# A nanobody against a single-stranded DNA-binding protein

An arginine in a surface loop offers a binder a positive charge, a long flank to pack against and a backbone to hydrogen-bond with. This one belongs to our target, a single-stranded DNA-binding protein from Actinomycetes. All structures and binding effects described here are computed, not measured.

Target: MAGETTLTLAGNLVDDPELRFTPAGHAVAKFRVASTPRTFDKQTNEWKDGDSLFLTVSCWRKLAENVAESLKRGARVIVTGRLTQRSYDDREGVKRTVYEIEADDVAASLQRATAHITKAGRDNGAQQQAQQWSSQQNEAWNTGPGY

Starting nanobody: QVQLQESGGGLVQAGGSLRLSCAASGGTSNIYSMAWFRQAPGKAREFAAGILWSSGITDYEDSVKGRFTISRDNAKNTMYLQMNSLKPEDTAVYYCAAELYEGAYLSSPRESDLYWGKGTQVTVSS

Structure prediction before any mutation:
């Protein structure tokens, strides 16, 4: 992995992740993240928002499925991955440049939310077992002492 | 290694229907997704419809949306494409493709990550 620009970005989903197939036949989930830095203004003694950074995040394969199942518009996330740039001509012949992240991981931020974690399965049988496992775990925590 | 065999192609009049099947065998326990591609004479092969194997989530190219329905039967390791309201421009060789879990985790997928069937001809006459 040479020459890649890696980054970590925290922000909020602008839209729900959408699972699609690319023209090459691979499942992808895409969503936009808005990252709005805050700076302390000594003159007002208050924190203020800076300009927002909007980046499209692409998640592939199993990460894509988990993201699409787990996250919705407004969720705060932390994304790690590689920054890429893409250019194309739109319908009117205007050249457009977009910046995207190819995610290595997408994590829900617990800064302002709580989460229940369900282990992801490889197939229908694994999903069924994971659901049973989660139910037993929740019951044990609610009723008994840990060991 | 997974092997894919398409069937169900043929000649049909415009407005008609066909159902394609793709049977998967050999190493099928790791199927992550399957898709139908098509290649019209003199054109590049293009994605038509895809399905995630475990969840059943589907996606379609705009030109077939509403007319084609992809489905699967996990127990038989078989994917289907129900093609309704067929048009002459749907004439193509239809290919089944599969992606396995063993290449499907974090990074962007490569073209070599797909396994392909041999194709089945669909011809829609005016």
């Amino acid at each position: 992995m040479a020459g890649e620009t890696t980054l970590t970005l925290a922000g909020n989903l602008v839209d729900d992740p959408e699972l699609r197939f690319t023209p090459a036949g691979h499942a992808v989930a895409k969503f936009r993240v808005a990252s709005t830095p805050r700076t302390f203004d000594k003159q007002t003694n208050e924190w203020k928002d800076g300009d927002s950074l909007f980046l499209t995040v692409s998640c592939w394969r199993k990460l894509a499925e988990n993201v699409a199942e787990s996250l919705k518009r407004g969720a705060r996330v932390i994304v790690t991955g590689r920054l890429t740039q893409r250019s194309y001509d739109d319908r009117e012949g205007v050249k457009r440049t977009v910046y995207e992240i190819e995610a290595d991981d997408v994590a829900a931020s617990l800064q302002r939310a709580t989460a229940h974690i369900t282990k992801a399965g490889r197939d229908n049988g694994a999903q069924q077992q994971a659901q049973q496992w989660s139910s037993q775990q929740n019951e044990a925590w609610n009723t008994g002492p840990g060991y | 290694q997974v092997q894919l065999q398409e069937s169900g192609g043929g000649l049909v009049q415009a407005g008609g229907s066909l159902r394609l099947s793709c049977a998967a065998s050999g190493g099928t326990s790791n199927i992550y997704s399957m898709a139908w591609f098509r290649q019209a004479p003199g054109k590049a092969r293009e994605f038509a419809a895809g399905i995630l194997w475990s969840s059943g989530i589907t996606d379609y190219e705009d030109s077939v949306k509403g007319r084609f329905t992809i489905s699967r039967d996990n127990a038989k390791n078989t994917m289907y494409l129900q093609m309704n309201s067929l048009k002459p421009e749907d004439t193509a060789v239809y290919y089944c493709a599969a992606e396995l879990y063993e290449g499907a985790y974090l990074s962007s997928p490569r073209e070599s990550d797909l396994y392909w069937g041999k194709g089945t001809q669909v011809t829609v006459s005016s």

Numbering runs sequentially along each chain, with no antibody scheme. The arginine is the target's Arg61, and the site also includes a stretch from Leu19 to Ala27 and the helical residues Lys62 and Glu65. Every substitution is in the binder. Each step is compared with the reference, the best design so far, beginning with the starting nanobody.

## 1. Y32E and G50S

How are Y32E and G50S expected to affect binding?

It is likely much impaired, and no reliable pose emerges. In CDR1, Tyr32 packs against the target's Ala27, Arg61 and Glu65, hydrogen-bonding to Glu65 and the Arg61 backbone. Glutamate would remove the ring and put like charges together. Gly50 in CDR2 grazes the target's Phe21, so serine might also crowd the interface.

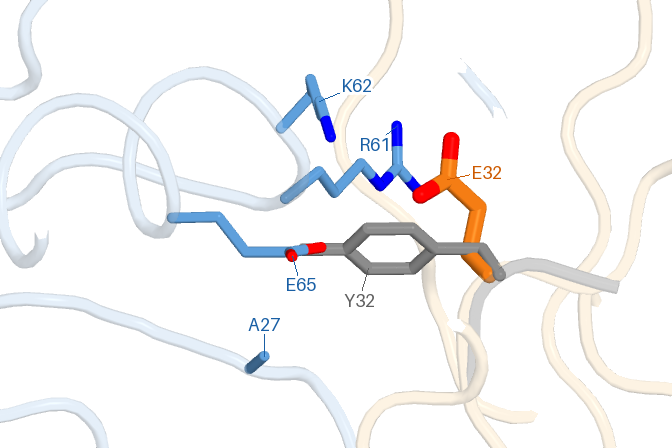
Y32E overlaid on the reference pose near Ala27, Arg61, Lys62 and Glu65, with the old side chain gray, the new orange and target residues blue. Each close-up shows one of several predicted models, with close polar atoms joined by dashes; a bond that most other predictions lack is treated as absent in the text.

## 2. S29R and S107G

Do S29R and S107G leave predicted binding better or worse?

Neither; it looks about equal, so the reference stays. Arg29 in CDR1 only brushes the target's Asp123. In CDR3, Ser107 lightly touches the target's Trp60, Arg61 and Arg82, while glycine makes a backbone hydrogen bond to Arg61. Neither serine seems essential here.

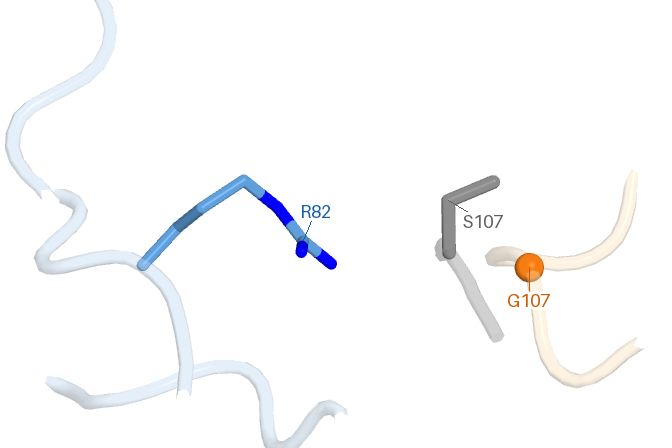
S107G beside the target's Arg82.

## 3. L100G and D113T

Is the L100G, D113T variant predicted to be better, worse or tied?

Better, and it becomes the reference. Position 100 has no steady contact either way, and Thr113 gives up a salt bridge to the target's Arg61. Elsewhere in CDR3, Ala104 gains a backbone hydrogen bond with the target's Lys62 and Ser107 bonds to Arg82, while Ser108 lets go of Trp60 and Glu102. The loop may settle more favorably, but neither substitution can be credited alone.

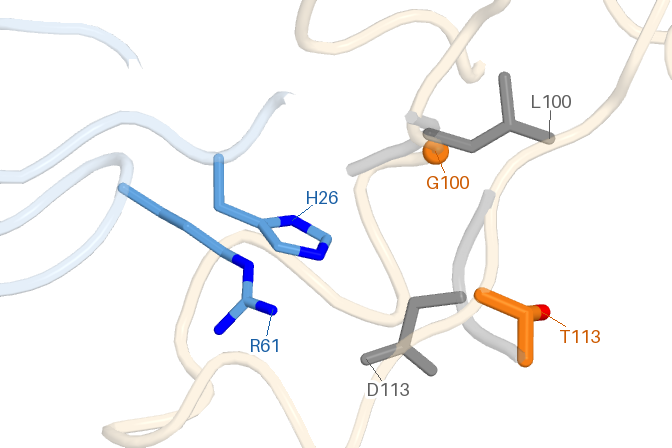
D113T and L100G with the target's His26 and Arg61.

## 4. L52N and S108G

What binding outcome is expected from L52N with S108G?

A severe impairment, with no dependable pose. Leu52 in CDR2 rests on the target's Leu19, Phe21 and Glu65, a partly greasy surface that probably suits asparagine poorly. Ser108 bonds to the target's Arg61 through its backbone, which glycine retains but may make too flexible.

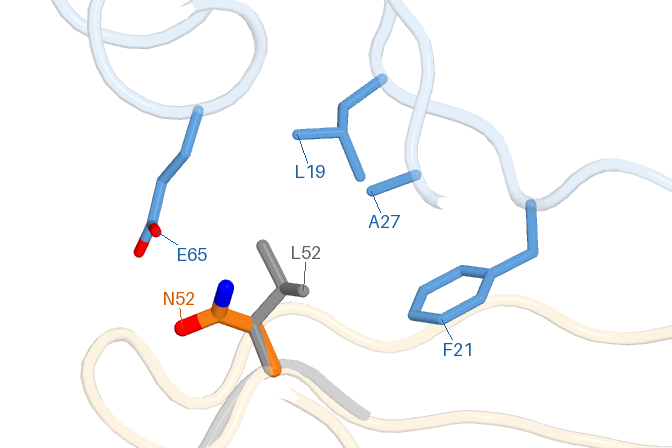
L52N overlaid on the reference pose near Leu19, Phe21, Ala27 and Glu65.

## 5. N30D and S33P

Do N30D and S33P help or hurt predicted binding?

They hurt it badly, leaving the pose uncertain. Asn30 only skims the target's Arg122, whereas Ser33 packs against Phe21. Proline could distort CDR1 at that contact, though the new charge at position 30 cannot be ruled out.

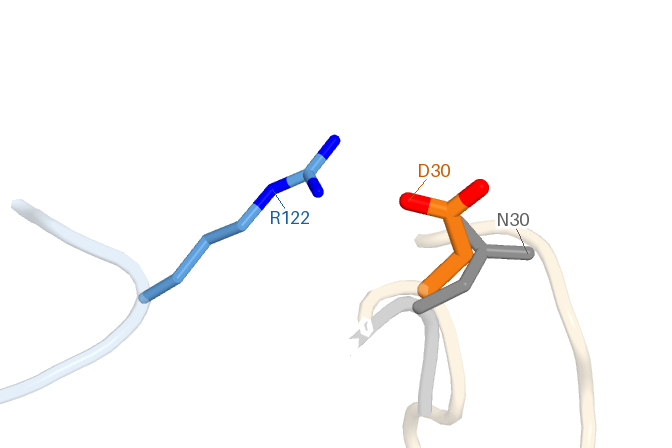
N30D overlaid on the reference pose near Arg122.

## 6. S33A and S54G

Where do predictions place S33A with S54G: better, worse or tied?

Far worse, with no convincing pose. Ser54 in CDR2 scarcely meets the target's Arg122 and Asp123. Even alanine may be a poor stand-in for Ser33 against the target's Phe21, perhaps because the hydroxyl supports the loop's shape. Glycine could also loosen CDR2.

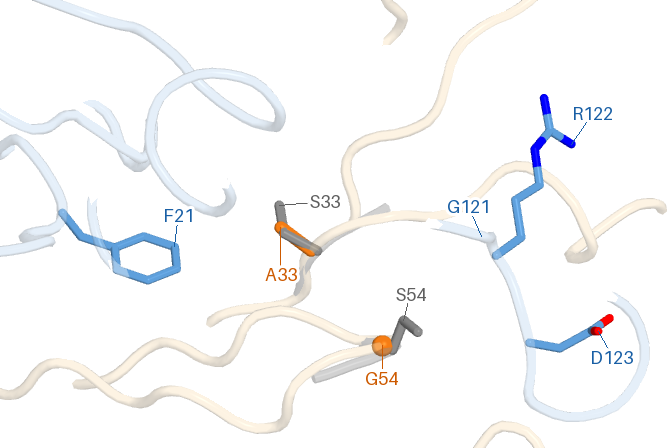
S54G and S33A overlaid on the reference pose near Phe21, Arg122 and Asp123.

## 7. Y101W and S107K

How should binding respond to Y101W and S107K?

It is likely much impaired, and the complex cannot be placed reliably. Tyr101 packs on the target's Arg122, and Ser107 hydrogen-bonds to Arg82 and Asp104. Lysine would bring length and positive charge up against Arg82, while tryptophan adds bulk to CDR3. Either could be responsible.

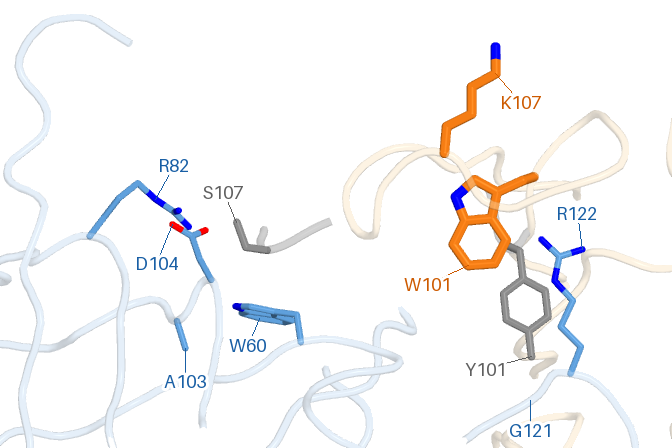
S107K and Y101W overlaid on the reference pose near Trp60, Arg82, Asp104 and Arg122.

## 8. Y101E and G103N

Do Y101E and G103N make modelled binding stronger or weaker?

Stronger, and both are carried forward. Glu101 loses the tyrosine's packing on the target's Arg122. Asn103 merely brushes Arg61, where glycine made a backbone hydrogen bond, and the binder's Tyr32 stops packing on Lys62. These contacts do not explain the gain, although added negative charge might suit this basic neighborhood.

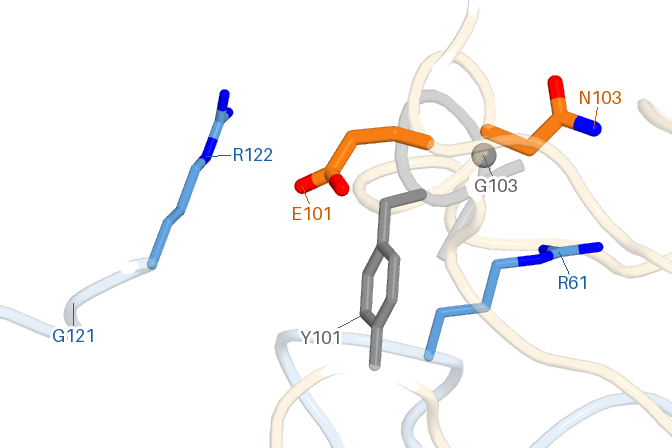
Y101E and G103N with the target's Arg61 and Arg122.

## 9. I57F and T113D

Does I57F with T113D come out better, worse or tied in prediction?

Better, making this the new reference. In CDR2, Ile57 packs only on the target's Leu19, but the broader phenylalanine also covers Arg20 and Phe21. Restoring Asp113 recovers its salt bridge to Arg61. Asn103 now packs on Arg61 too, and Ser108 bonds to Arg82, although some hydrogen bonds disappear, including Ser55's to the target's Glu65. Both substitutions plausibly contribute.

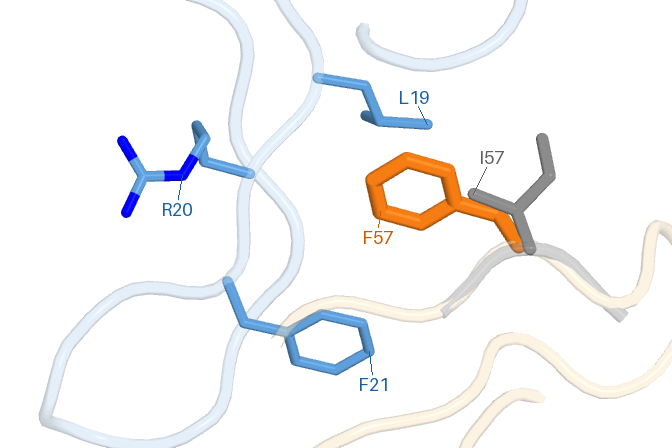
I57F near Leu19, Arg20 and Phe21, with the old binder overlaid on the new pose.

## 10. S29A and P109V

What is the expected effect of S29A and P109V on binding?

It is likely comparable, and neither is kept. Position 29 has no steady contact. Val109 packs on the target's His26 and Trp60 just as proline does, while nearby hydrogen bonds reshuffle. A compact nonpolar side chain appears sufficient.

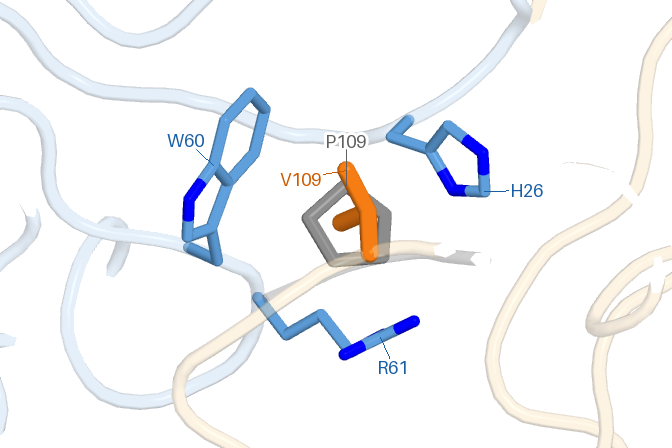
P109V beside the target's His26, Trp60 and Arg61.

## 11. T28S and I51L

Is predicted binding better or worse with T28S and I51L?

Neither; the reference stands. Both changes are conservative and peripheral: position 28 in CDR1 stays off the target, and position 51 in CDR2 only grazes its Phe21.

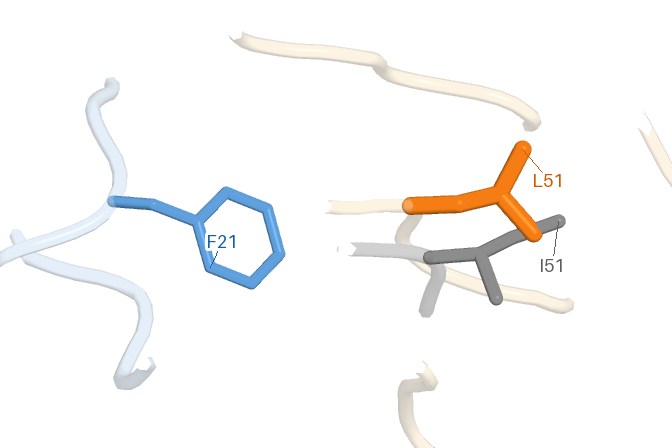
I51L near the target's Phe21.

## 12. T28P and E99L

Do T28P and E99L yield a predicted gain, loss or tie?

A large loss. Position 28 still makes no steady contact. In CDR3, Glu99 forms a salt bridge with the target's Arg61, whereas leucine packs on His26, and Asn103 also loses its packing on Arg61. The missing charge is the likelier cause, though proline could disturb CDR1.

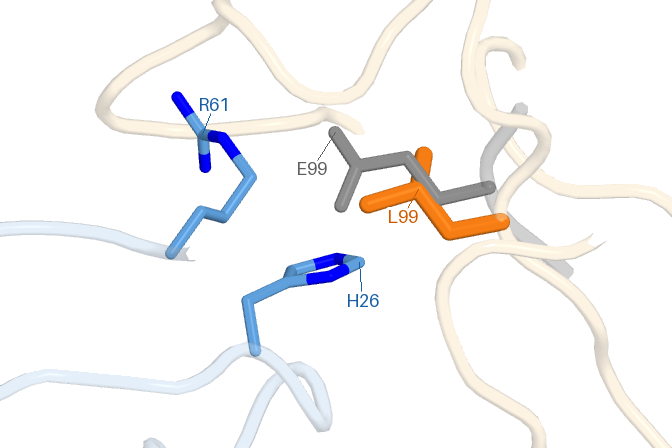
E99L with the target's His26 and Arg61.

## 13. W53I and E99L

What binding outcome is expected for W53I with E99L?

Again a severe impairment. Position 53 in CDR2 has no steady contact either way. Leu99 now packs on the target's Arg61 but cannot pair with its charge. The pose shifts, and contacts including Ser33's with the target's Phe21 vanish. Two large losses sharing E99L suggest that the acid matters.

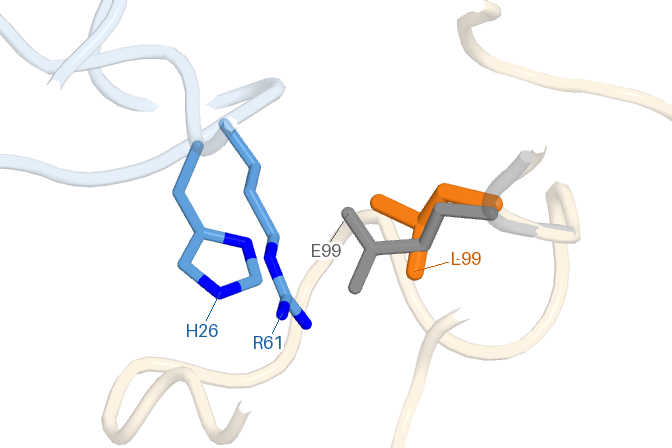
E99L beside the target's His26 and Arg61.

## 14. L52R and S54D

Do L52R and S54D improve or weaken predicted binding?

They weaken it. Arg52 gains a salt bridge to the target's Glu65 but gives up leucine's packing on Phe21 and Ala27. Asp54 only brushes Arg122. Together with step 4, this suggests that nonpolar packing at position 52 is worth more than a new charge pair.

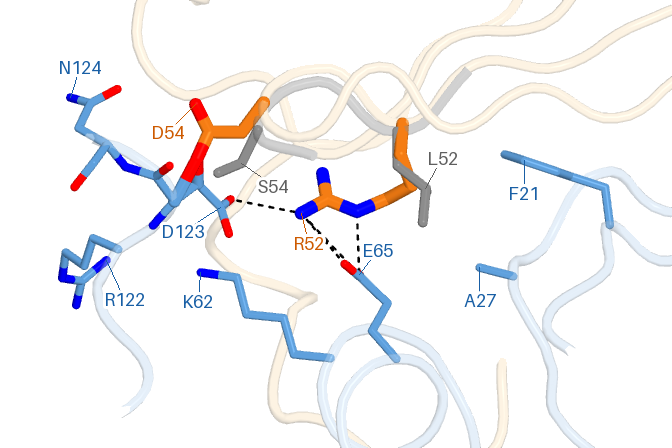
L52R and S54D with the target's Phe21, Ala27, Glu65 and Arg122.

## 15. S54L and S108Q

Is S54L with S108Q modelled as better, worse or tied?

Tied, so the reference stays, although the pose shifts. Leu54 grazes the target's Lys62. Gln108 trades serine's hydrogen bond to Arg82 for light contact with Met1 and Arg61, suggesting that this bond is dispensable.

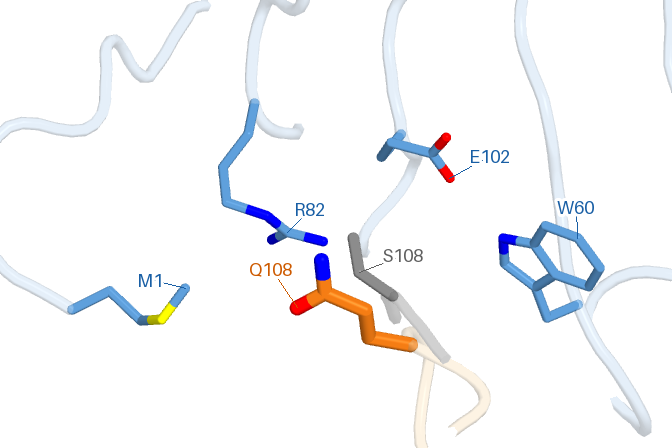
S108Q near the target's Met1, Trp60, Arg82 and Glu102.

## 16. G27F and A104E

How is binding expected to change with G27F and A104E?

It is likely comparable, and neither is adopted. Phe27 in CDR1 stays off the target. Glu104 keeps alanine's backbone hydrogen bond with the target's Lys62, which needs no particular side chain. Ser54 and Glu101 gain contacts with Arg122, without evident benefit.

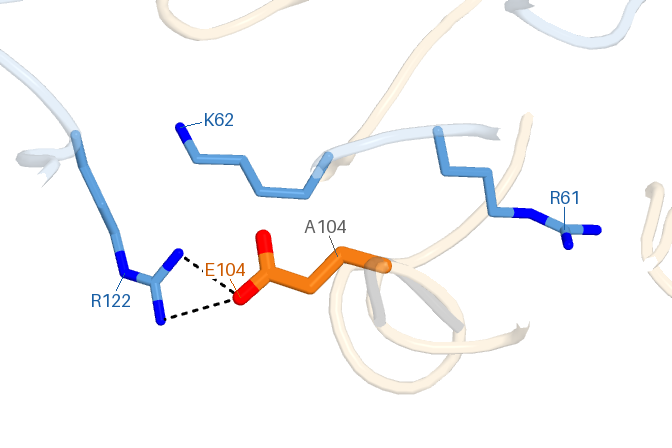
A104E with the target's Arg61, Lys62 and Arg122.

## 17. G27I and S54D

Do G27I and S54D leave predicted binding better or worse?

Neither; it looks about equal despite a shifted pose, and the reference stays. Ile27 makes no steady contact, and Asp54 just touches the target's Lys62. Tolerance of S54D here points to L52R as the likelier problem in step 14.

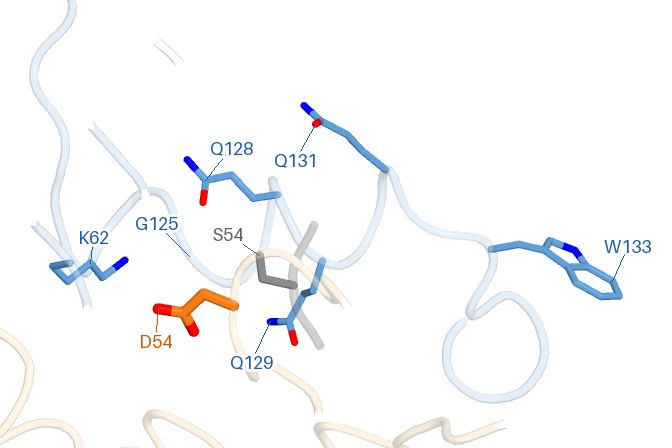
S54D with the target's Lys62, Gln128 and Trp133.

## What this target wants

The best design comes from step 9 and differs from the start by I57F, L100G, Y101E and G103N. It is predicted to bind far better, with a confidently modelled interface.

Final nanobody: QVQLQESGGGLVQAGGSLRLSCAASGGTSNIYSMAWFRQAPGKAREFAAGILWSSGFTDYEDSVKGRFTISRDNAKNTMYLQMNSLKPEDTAVYYCAAEGEENAYLSSPRESDLYWGKGTQVTVSS

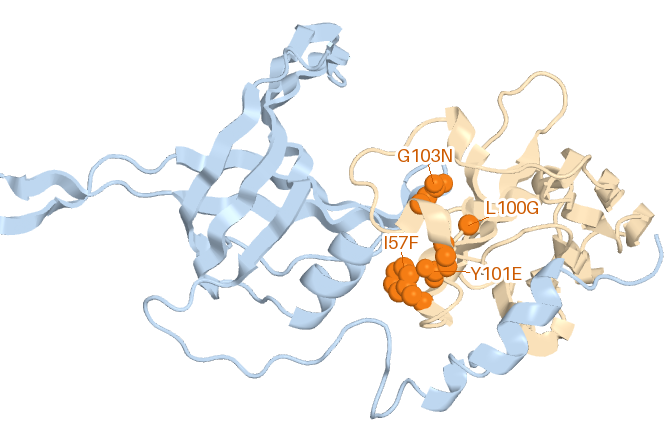
The final complex, with the target pale blue, the binder pale orange and side chains that differ from the start as orange spheres.

Around the target's Arg61, the predictions favor acids and a hydrogen-bonding ring: Glu99 and Asp113 form salt bridges, while Tyr32 also engages Glu65. The evidence for Glu99 is firmer, since one improvement comes despite losing Asp113.

Around the target's Phe21, they favor nonpolar Leu52, aromatic Phe57 and small Ser33. Framework residues Phe37 and Phe47 pack along the same stretch, and Asp59 pairs with the target's Arg20, though these positions remain untested.

In CDR3, compact proline or valine at 109 suits the target's His26 and Trp60, and a small residue at 107 appears to suit Arg82. Binder positions 27 and 29 look permissive, and 54 accepts leucine or aspartate.

The predictions argue against removing the acid at 99, putting an acid at 32, making 52 polar or charged, replacing Ser33 or placing lysine at 107. Each warning is an inference from paired substitutions.